# Side-chain swaps in a nanobody against ketohydroxyglutarate aldolase

The target was ketohydroxyglutarate aldolase from Actinomycetes, possibly a single domain of it: MSDRITVSVNDDHVTQIDDLAERLRTAGMRVDQVLSAAGMITGAVDQDRRASIAMVPGVAAVEDETSFQLPPPESDIQ

The starting nanobody, numbered sequentially along its chain: QVQLVESGGGLVRPGGSLRLSCAASGSISRFIAVGWYRQAPGKQRELVARIYRSGYTYYADSVKGRFTISRDNAKNAVYLQMNSLKPEDTAVYYCNAFELLGRLLEYWGQGTQVTVSS

Predicted complex (target, then binder):
């Protein structure tokens, strides 16, 4: 099951956000957008790899992309 | 269109306090980030503070410990509490917000003047 996530970049890495994006890709994130003006990176990650994303140097926070979260699905199988 | 309206600017003596407010025409919960920039005459606009929807906050080194950004969903506003103000804090302060709707959308307010002077 893949989660759509938004990663906030901490103060120490904001000027090197493209390098962080590559580290996130290596850690299993499928990067959609590098939003340098906002200090954020968006994409998707399998649920079992999500904890690894939070541990990547330069990551301040990982949050669900709330605007894309759906109401409970019609079934639990997704 | 989203409209951002700043308020709370003014003239204050060094050491004083001001609280800036940023109100949006829609719900502030739609924004993934809301923040404050400032621009003094002859200087580049700089990010002062930002609060993300996650609750993570960023502060410029020059204001850490003196300024606090907060979000109040019930009042539909973001605040910048500015304490221990210095003449160097004199600038026009702009509210800035980002919304993610397939792509990043950026919004700016018109600005509010803060003047710190004896």
């Amino acid at each position: 099951m893949s989660d759509r996530i938004t990663v906030s970049v901490n103060d120490d890495h904001v000027t090197q956000i493209d390098d962080l994006a590559e580290r996130l890709r290596t850690a299993g994130m499928r990067v959609d957008q590098v939003l340098s003006a906002a200090g954020m990176i968006t994409g998707a990650v399998d649920q079992d790899r999500r904890a690894s994303i939070a541990m990547v140097p330069g990551v301040a926070a990982v949050e669900d992309e709330t605007s894309f979260q759906l109401p409970p699905p019609e079934s639990d199988i997704q | 269109q989203v409209q951002l309206v700043e308020s709370g600017g003014g003239l204050v003596r060094p050491g004083g306090s001001l609280r800036l407010s940023c109100a949006a025409s829609g719900s502030i919960s739609r924004f993934i980030a809301v923040g404050w920039y400032r621009q003094a005459p002859g200087k580049q606009r700089e990010l002062v503070a930002r609060i993300y929807r996650s609750g993570y906050t960023y502060y410029a080194d020059s204001v850490k410990g003196r300024f606090t950004i907060s979000r109040d969903n019930a009042k539909n506003a973001v605040y910048l509490q500015m304490n221990s103000l210095k003449p160097e804090d004199t600038a026009v302060y702009y509210c800035n917000a980002f919304e993610l709707l397939g792509r990043l959308l950026e919004y700016w307010g018109q600005g509010t003047q803060v003047t710190v002077s004896s």

Every structure and binding change here was predicted by computation, and none was measured.

## Leucine in place of Ser29, tyrosine in place of Leu105

Neither Ser29 in CDR1 nor Leu105 in CDR3 touched the target consistently. The mutant scored above the starting nanobody and became the parent sequence. Leu29 packed against target Phe68, and binder Tyr52 reached target Ser8, while Tyr105 found no lasting partner. The new hydrophobic contact may have helped.

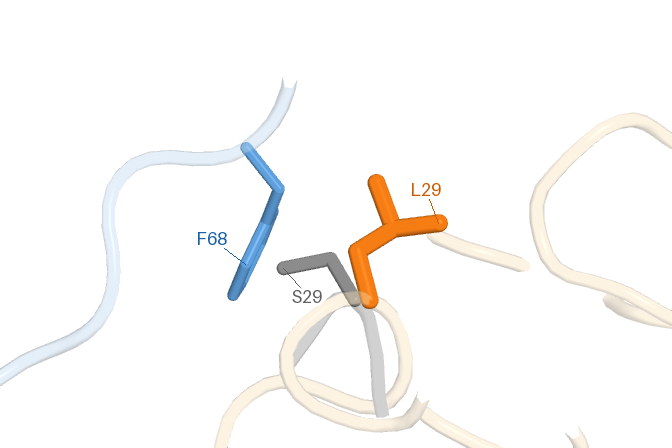
Leucine in place of Ser29 near target Phe68, with the old side chain gray, the new orange and the target blue. The close-ups each come from a single predicted structure, whose polar contacts are dashed; the description keeps to bonds found in a majority of the models.

## Threonine in place of Tyr52, arginine in place of Tyr56 and Tyr105

In CDR2, Tyr52 lay against target Ser8 and Met40 and hydrogen-bonded to the Ala38 backbone. Tyr56 bonded to target Asn10 and the Asp11 backbone and touched Ala60; Tyr105 had no regular partner. This mutant scored far below the parent sequence, with no reliable binding pose. Losing two interface rings probably removed too much packing.

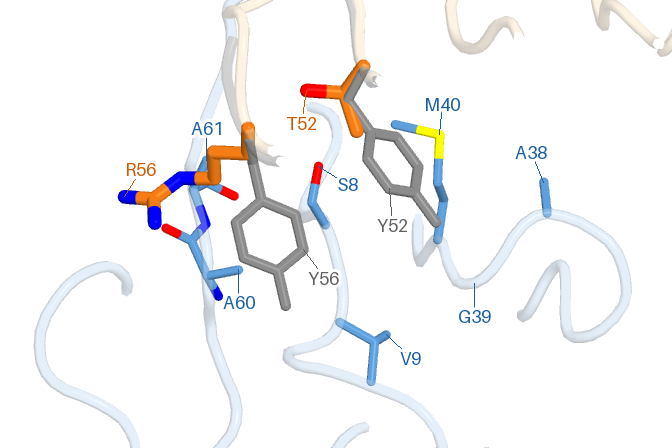
Threonine and arginine in place of Tyr52 and Tyr56, near target Ser8, Met40 and Ala60.

## Lysine in place of Arg50, phenylalanine in place of Leu104

Arg50 in CDR2 hydrogen-bonded to the target backbone at Ala37 and Ala38, and Leu104 in CDR3 touched target Leu35 and Ala38. The pair scored far below the parent sequence and could not be placed confidently. The old contacts did not reveal which swap mattered.

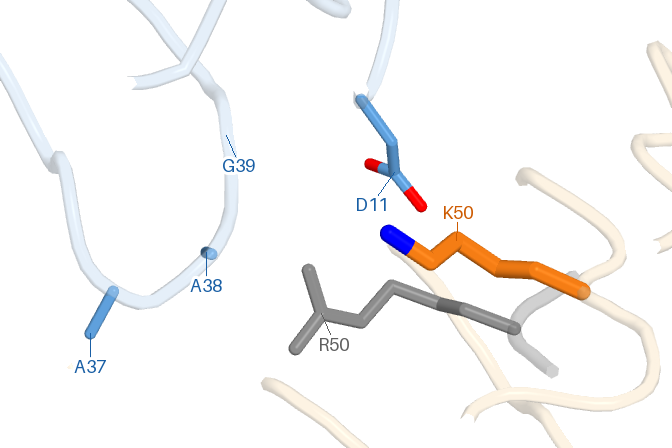
Lysine in place of Arg50, near target Asp11, Ala37 and Ala38.

## Glycine in place of Ser27, leucine in place of Tyr52, asparagine in place of Tyr107

Only Tyr52 had steady contacts, with target Ser8, Ala38 and Met40. The score fell far below that of the parent sequence, and the pose was uncertain. Leucine lacks tyrosine's flat ring and hydrogen-bonding group, which may have contributed.

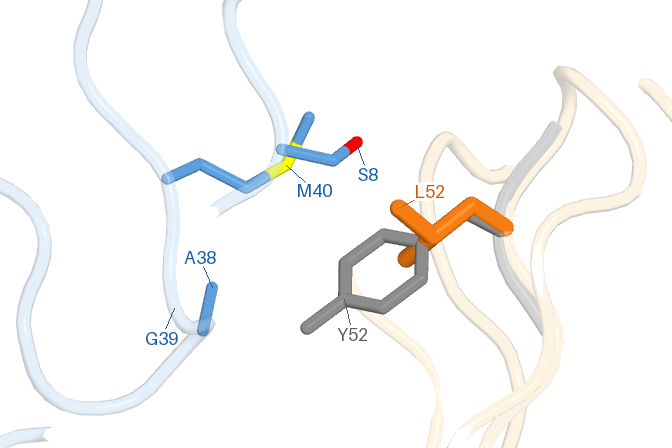
Leucine in place of Tyr52, near target Ser8, Ala38 and Met40.

## Histidine in place of Tyr52, tryptophan in place of Phe98, phenylalanine in place of Leu104

Tyr52 met target Ser8, Ala38 and Met40. In CDR3, Phe98 covered target Ala37 and Ala38, and Leu104 covered Leu35 and Ala38. Scoring above the parent sequence, this mutant replaced it.

His52 kept tyrosine's contacts and added a hydrogen bond to target Ser8, as did binder Ser54, though Arg50 lost its bond to target Ala37. Trp98 packed on target Leu35 and Ala38, and Phe104 on Gln33, Leu35 and Thr42. A compact polar ring beside two larger aromatics apparently suited this partly hydrophobic surface.

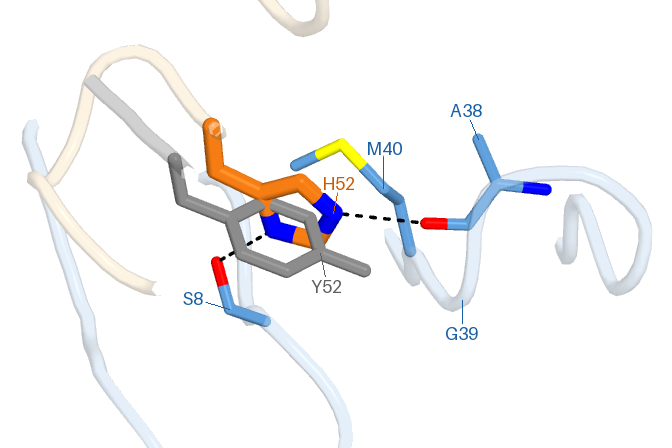
Histidine in place of Tyr52, near target Ser8, Ala38 and Met40.

## Serine in place of Leu29, alanine in place of Ser54, phenylalanine in place of Trp98

Leu29 touched target Phe68, Ser54 hydrogen-bonded to target Ser8 and Glu63, and Trp98 covered target Leu35 and Ala38. The mutant scored far below the parent sequence and lacked a dependable pose. Losing a hydroxyl and hydrophobic bulk together may explain this.

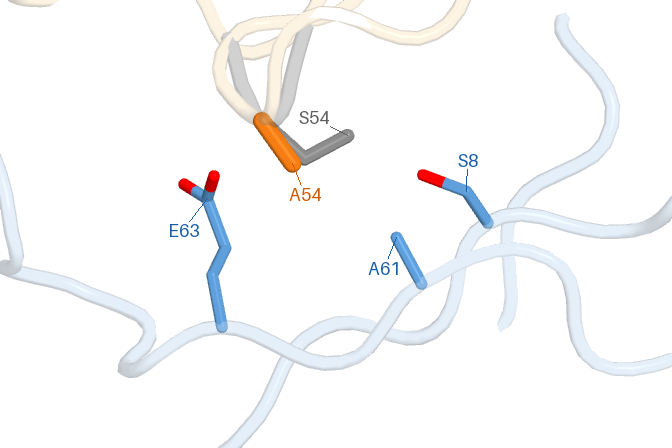
Alanine in place of Ser54, near target Ser8 and Glu63.

## Serine in place of Arg30, valine in place of Ala33, lysine in place of Arg50

In CDR1, Arg30 grazed target Phe68 and Leu70, and Ala33 grazed target Ala38 and Met40. Arg50 packed on target Ala38 and bonded to its backbone. These swaps scored above the parent sequence and were carried forward.

Ser30 made no lasting contact, but Val33 packed against target Met40. Lys50 kept the backbone bond and formed a salt bridge with target Asp11, while binder Tyr56 gained contacts with target Asn10 and Asp11. Lysine had fared poorly here earlier, so its value probably depended on its neighbors.

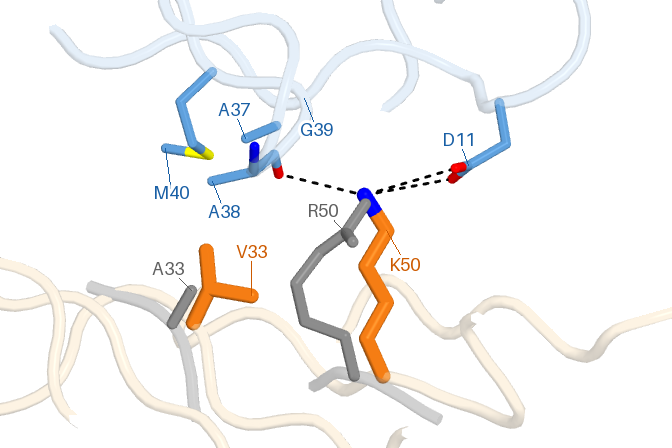
Lysine and valine in place of Arg50 and Ala33, near target Asp11, Ala38 and Met40.

## Tyrosine in place of His52, leucine in place of Phe104

His52 bonded to target Ser8 and Ala38 and touched Met40; Phe104 spanned target Gln33, Leu35, Met40 and Thr42. Restoring the original residues scored far below the parent sequence, leaving no trustworthy pose. The reshaped interface may have come to depend on one or both rings.

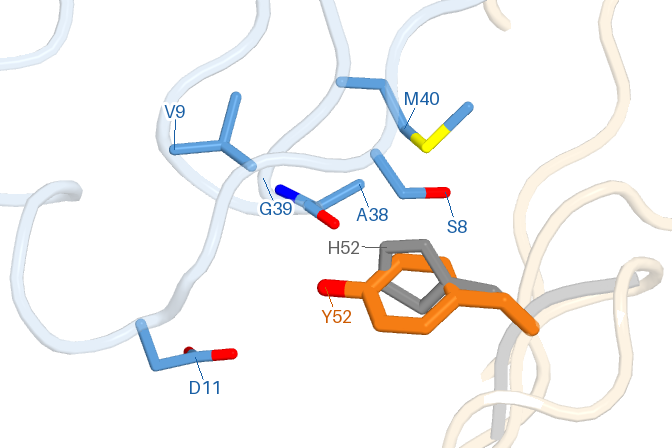
Tyrosine in place of His52, near target Ser8, Ala38 and Met40.

## Valine in place of Ile32, arginine in place of Lys50, leucine in place of Phe104

Ile32 in CDR1 touched target Met40, Lys50 bound target Asp11 and Ala38, and Phe104 covered target Gln33, Leu35, Met40 and Thr42. The result scored far below the parent sequence.

Val32 still met Met40 and Arg50 kept the salt bridge, but Leu104 reached only Leu35. Binder His52, Arg53 and Tyr56 also lost contacts, with target Met40, Glu65 and Asp11 respectively. Reduced packing at position 104 was a plausible contributor.

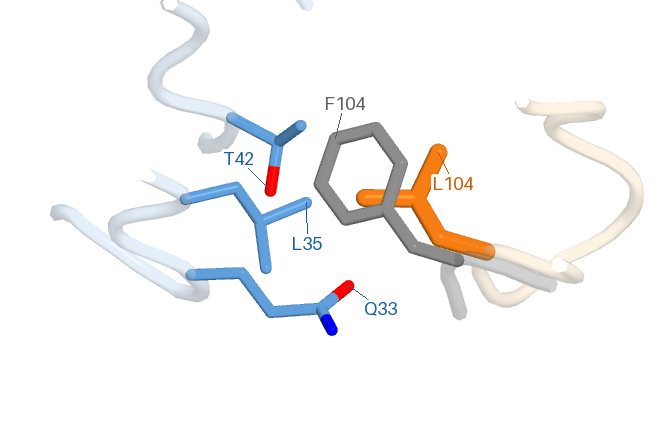
Leucine in place of Phe104, near target Gln33, Leu35 and Thr42.

## Glycine in place of Ser54, histidine in place of Leu100

Ser54 bonded to target Ser8 and Glu63, while Leu100 in CDR3 rested on target Thr42 and Glu65. This mutant scored far below the parent sequence, and its placement was doubtful. Glycine may have loosened CDR2, or histidine may have fitted poorly.

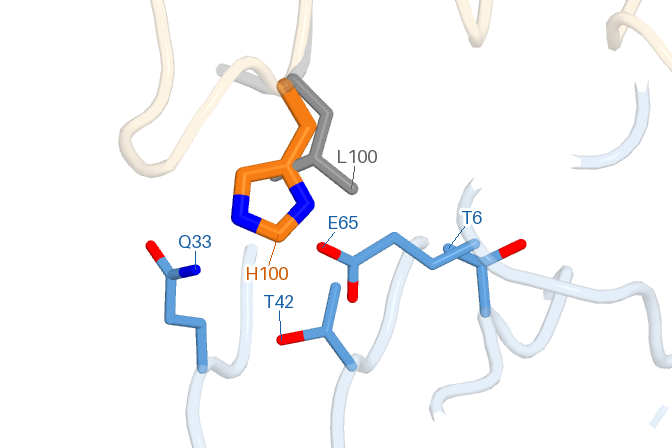
Histidine in place of Leu100, near target Thr42 and Glu65.

## Arginine in place of Lys50, tyrosine in place of His52, phenylalanine in place of Trp98

All three old residues touched target Ala38; Lys50 also reached target Asp11, His52 reached Ser8 and Met40, and Trp98 reached Leu35. The triple reversion scored far below the parent sequence, without a credible pose. These neighbors probably worked as a set.

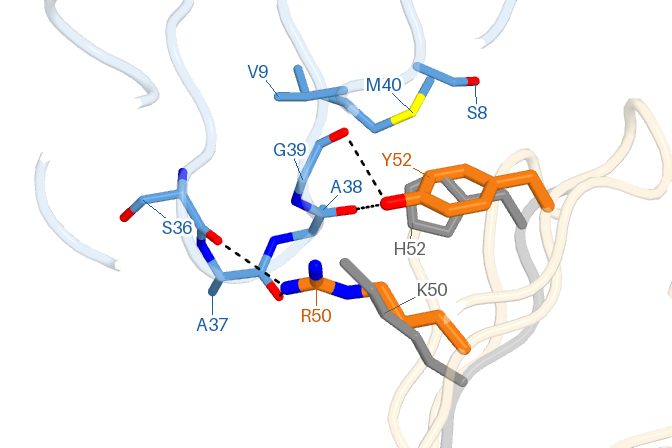
Tyrosine and arginine in place of His52 and Lys50, near target Ser8, Ala38 and Met40.

## Threonine in place of Lys50, histidine in place of Arg53, asparagine in place of Leu100

Lys50 and Arg53 in CDR2 formed salt bridges with target Asp11 and Glu63 respectively, and Leu100 touched target Thr42 and Glu65. The mutant landed far below the parent sequence, and no reliable complex emerged. Removing two positive charges from opposite this acidic surface was probably costly.

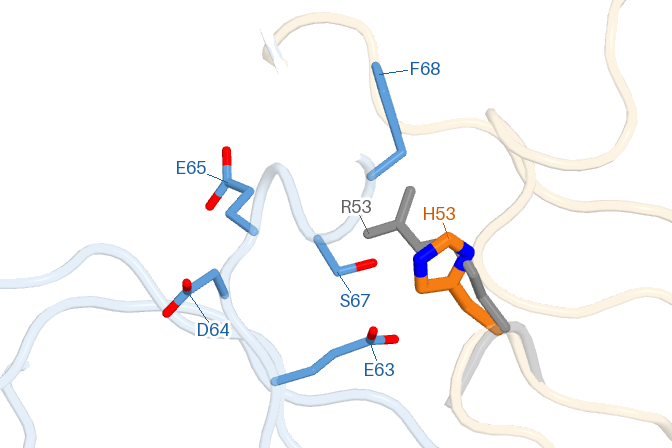
Histidine in place of Arg53, near target Glu63 and Glu65.

## Lysine in place of Arg53, glutamate in place of Leu100

Arg53 paired with target Glu63 and bonded to the Glu65 backbone; Leu100 packed on target Thr42 and Glu65. Together the swaps scored far below the parent sequence, with an uncertain pose. Lysine offers fewer hydrogen-bond donors than arginine, and target Glu65 may have repelled the new glutamate.

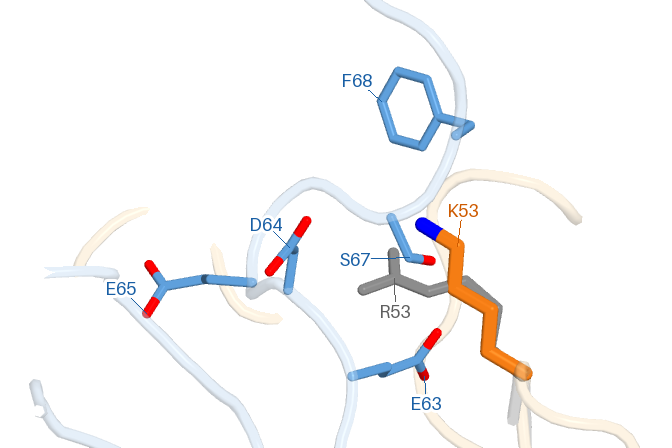
Lysine in place of Arg53, near target Glu63 and Glu65.

## Proline in place of Arg53, lysine in place of Arg103, asparagine in place of Phe104

Arg53 held target Glu63 and Glu65, Arg103 in CDR3 brushed target Gln33, and Phe104 covered the target patch around Leu35. Scoring far below the parent sequence, the mutant had no convincing pose. Losing both a salt bridge and aromatic packing was the likely reason.

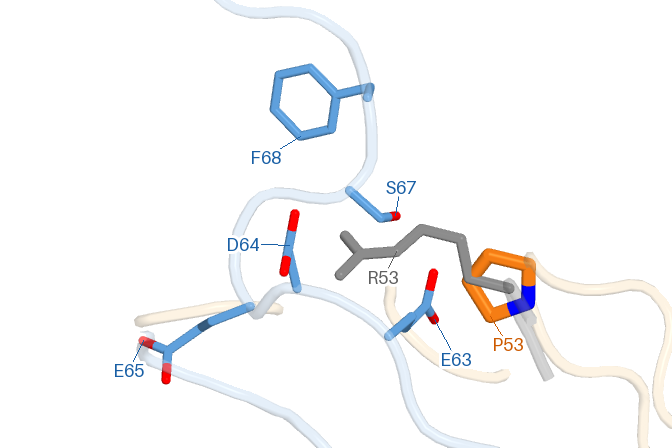
Proline in place of Arg53, near target Glu63, Glu65 and Phe68.

## Arginine in place of Tyr58, isoleucine in place of Leu100

Tyr58 in CDR2 lay against target Asp11, and Leu100 against target Thr42 and Glu65. The pair scored far below the parent sequence and could not be positioned reliably. Although arginine complements aspartate's charge, ring packing or leucine's shape may have mattered more.

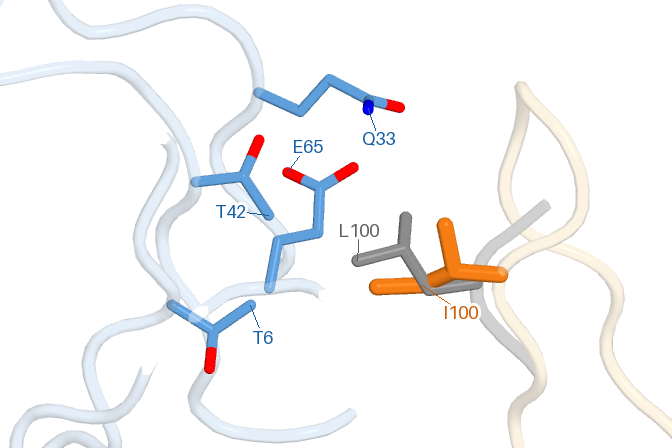
Isoleucine in place of Leu100, near target Thr42 and Glu65.

## Asparagine in place of His52, threonine in place of Tyr58

His52 contacted target Ser8, Ala38 and Met40, and Tyr58 touched target Asp11. This mutant scored far below the parent sequence, with its pose unresolved. Both replacements could hydrogen-bond, so the missing rings may have been responsible.

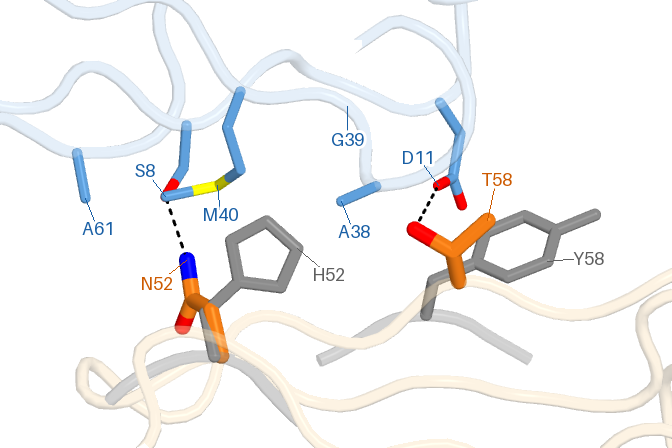
Asparagine and threonine in place of His52 and Tyr58, near target Ser8, Asp11 and Met40.

## Valine in place of Ile32, isoleucine in place of Thr57

Ile32 packed on target Met40, while Thr57 in CDR2 had no steady partner. The mutant scored above the parent sequence and took over that role.

Val32 retained Met40 and Ile57 made no lasting contact. Binder Val33 gained target Ala38, while Ser54 lost its backbone bond to target Glu63. These small shifts did not clearly explain the gain, but they suggested that Val32 had not caused the earlier drop.

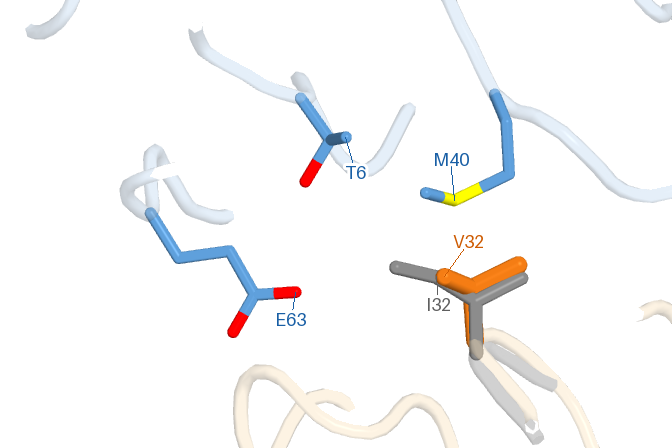
Valine in place of Ile32, near target Thr6, Met40 and Glu63.

## Leucine in place of Val32, phenylalanine in place of Tyr58

Val32 touched target Met40, and Tyr58 touched target Asp11. The mutant scored about level with the parent sequence, which was retained. Leu32 added target Thr6, and Phe58 kept Asp11, suggesting that the tyrosine hydroxyl was dispensable.

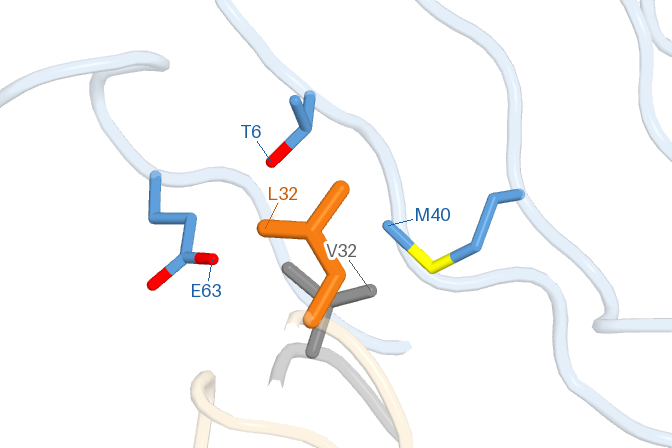
Leucine in place of Val32, near target Thr6, Met40 and Glu63.

## The resulting design and the target's preferences

The best design was the mutant that introduced Val32 and Ile57. It scored far above the starting nanobody, with a confidently predicted interface.

Its sequence: QVQLVESGGGLVRPGGSLRLSCAASGSILSFVVVGWYRQAPGKQRELVAKIHRSGYIYYADSVKGRFTISRDNAKNAVYLQMNSLKPEDTAVYYCNAWELLGRFYEYWGQGTQVTVSS

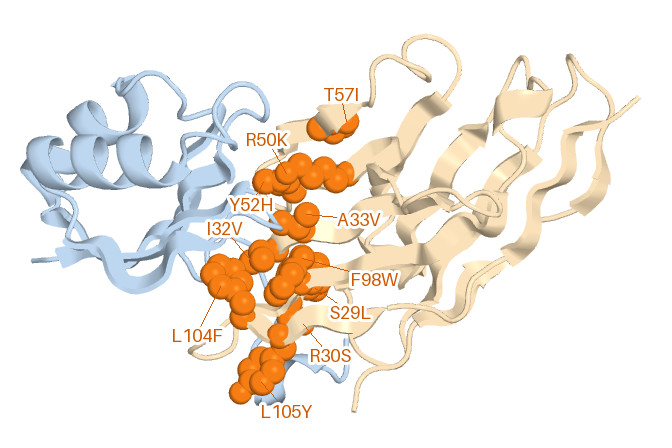
The final complex, with the target pale blue, the binder pale orange and side chains that differ from the start as orange spheres.

The predictions favored positive charges opposite the target's acids, with binder Lys50 at Asp11 and Arg53 at Glu63. They favored a compact polar ring, His52, and a small hydroxyl, Ser54, at target Ser8, with aromatic rings at binder positions 56 and 58 beside target Asp11.

Around target Leu35, Ala38 and Met40, they favored large aromatics, Trp98 and Phe104, supported by aliphatic side chains at binder positions 32 and 33. Leu100 was best left against target Glu65.

The predictions disfavored combinations that removed those charges or rings, shrank Ser54 or replaced Leu100. Because swaps always came in groups, each preference remained an inference that could depend on neighboring residues.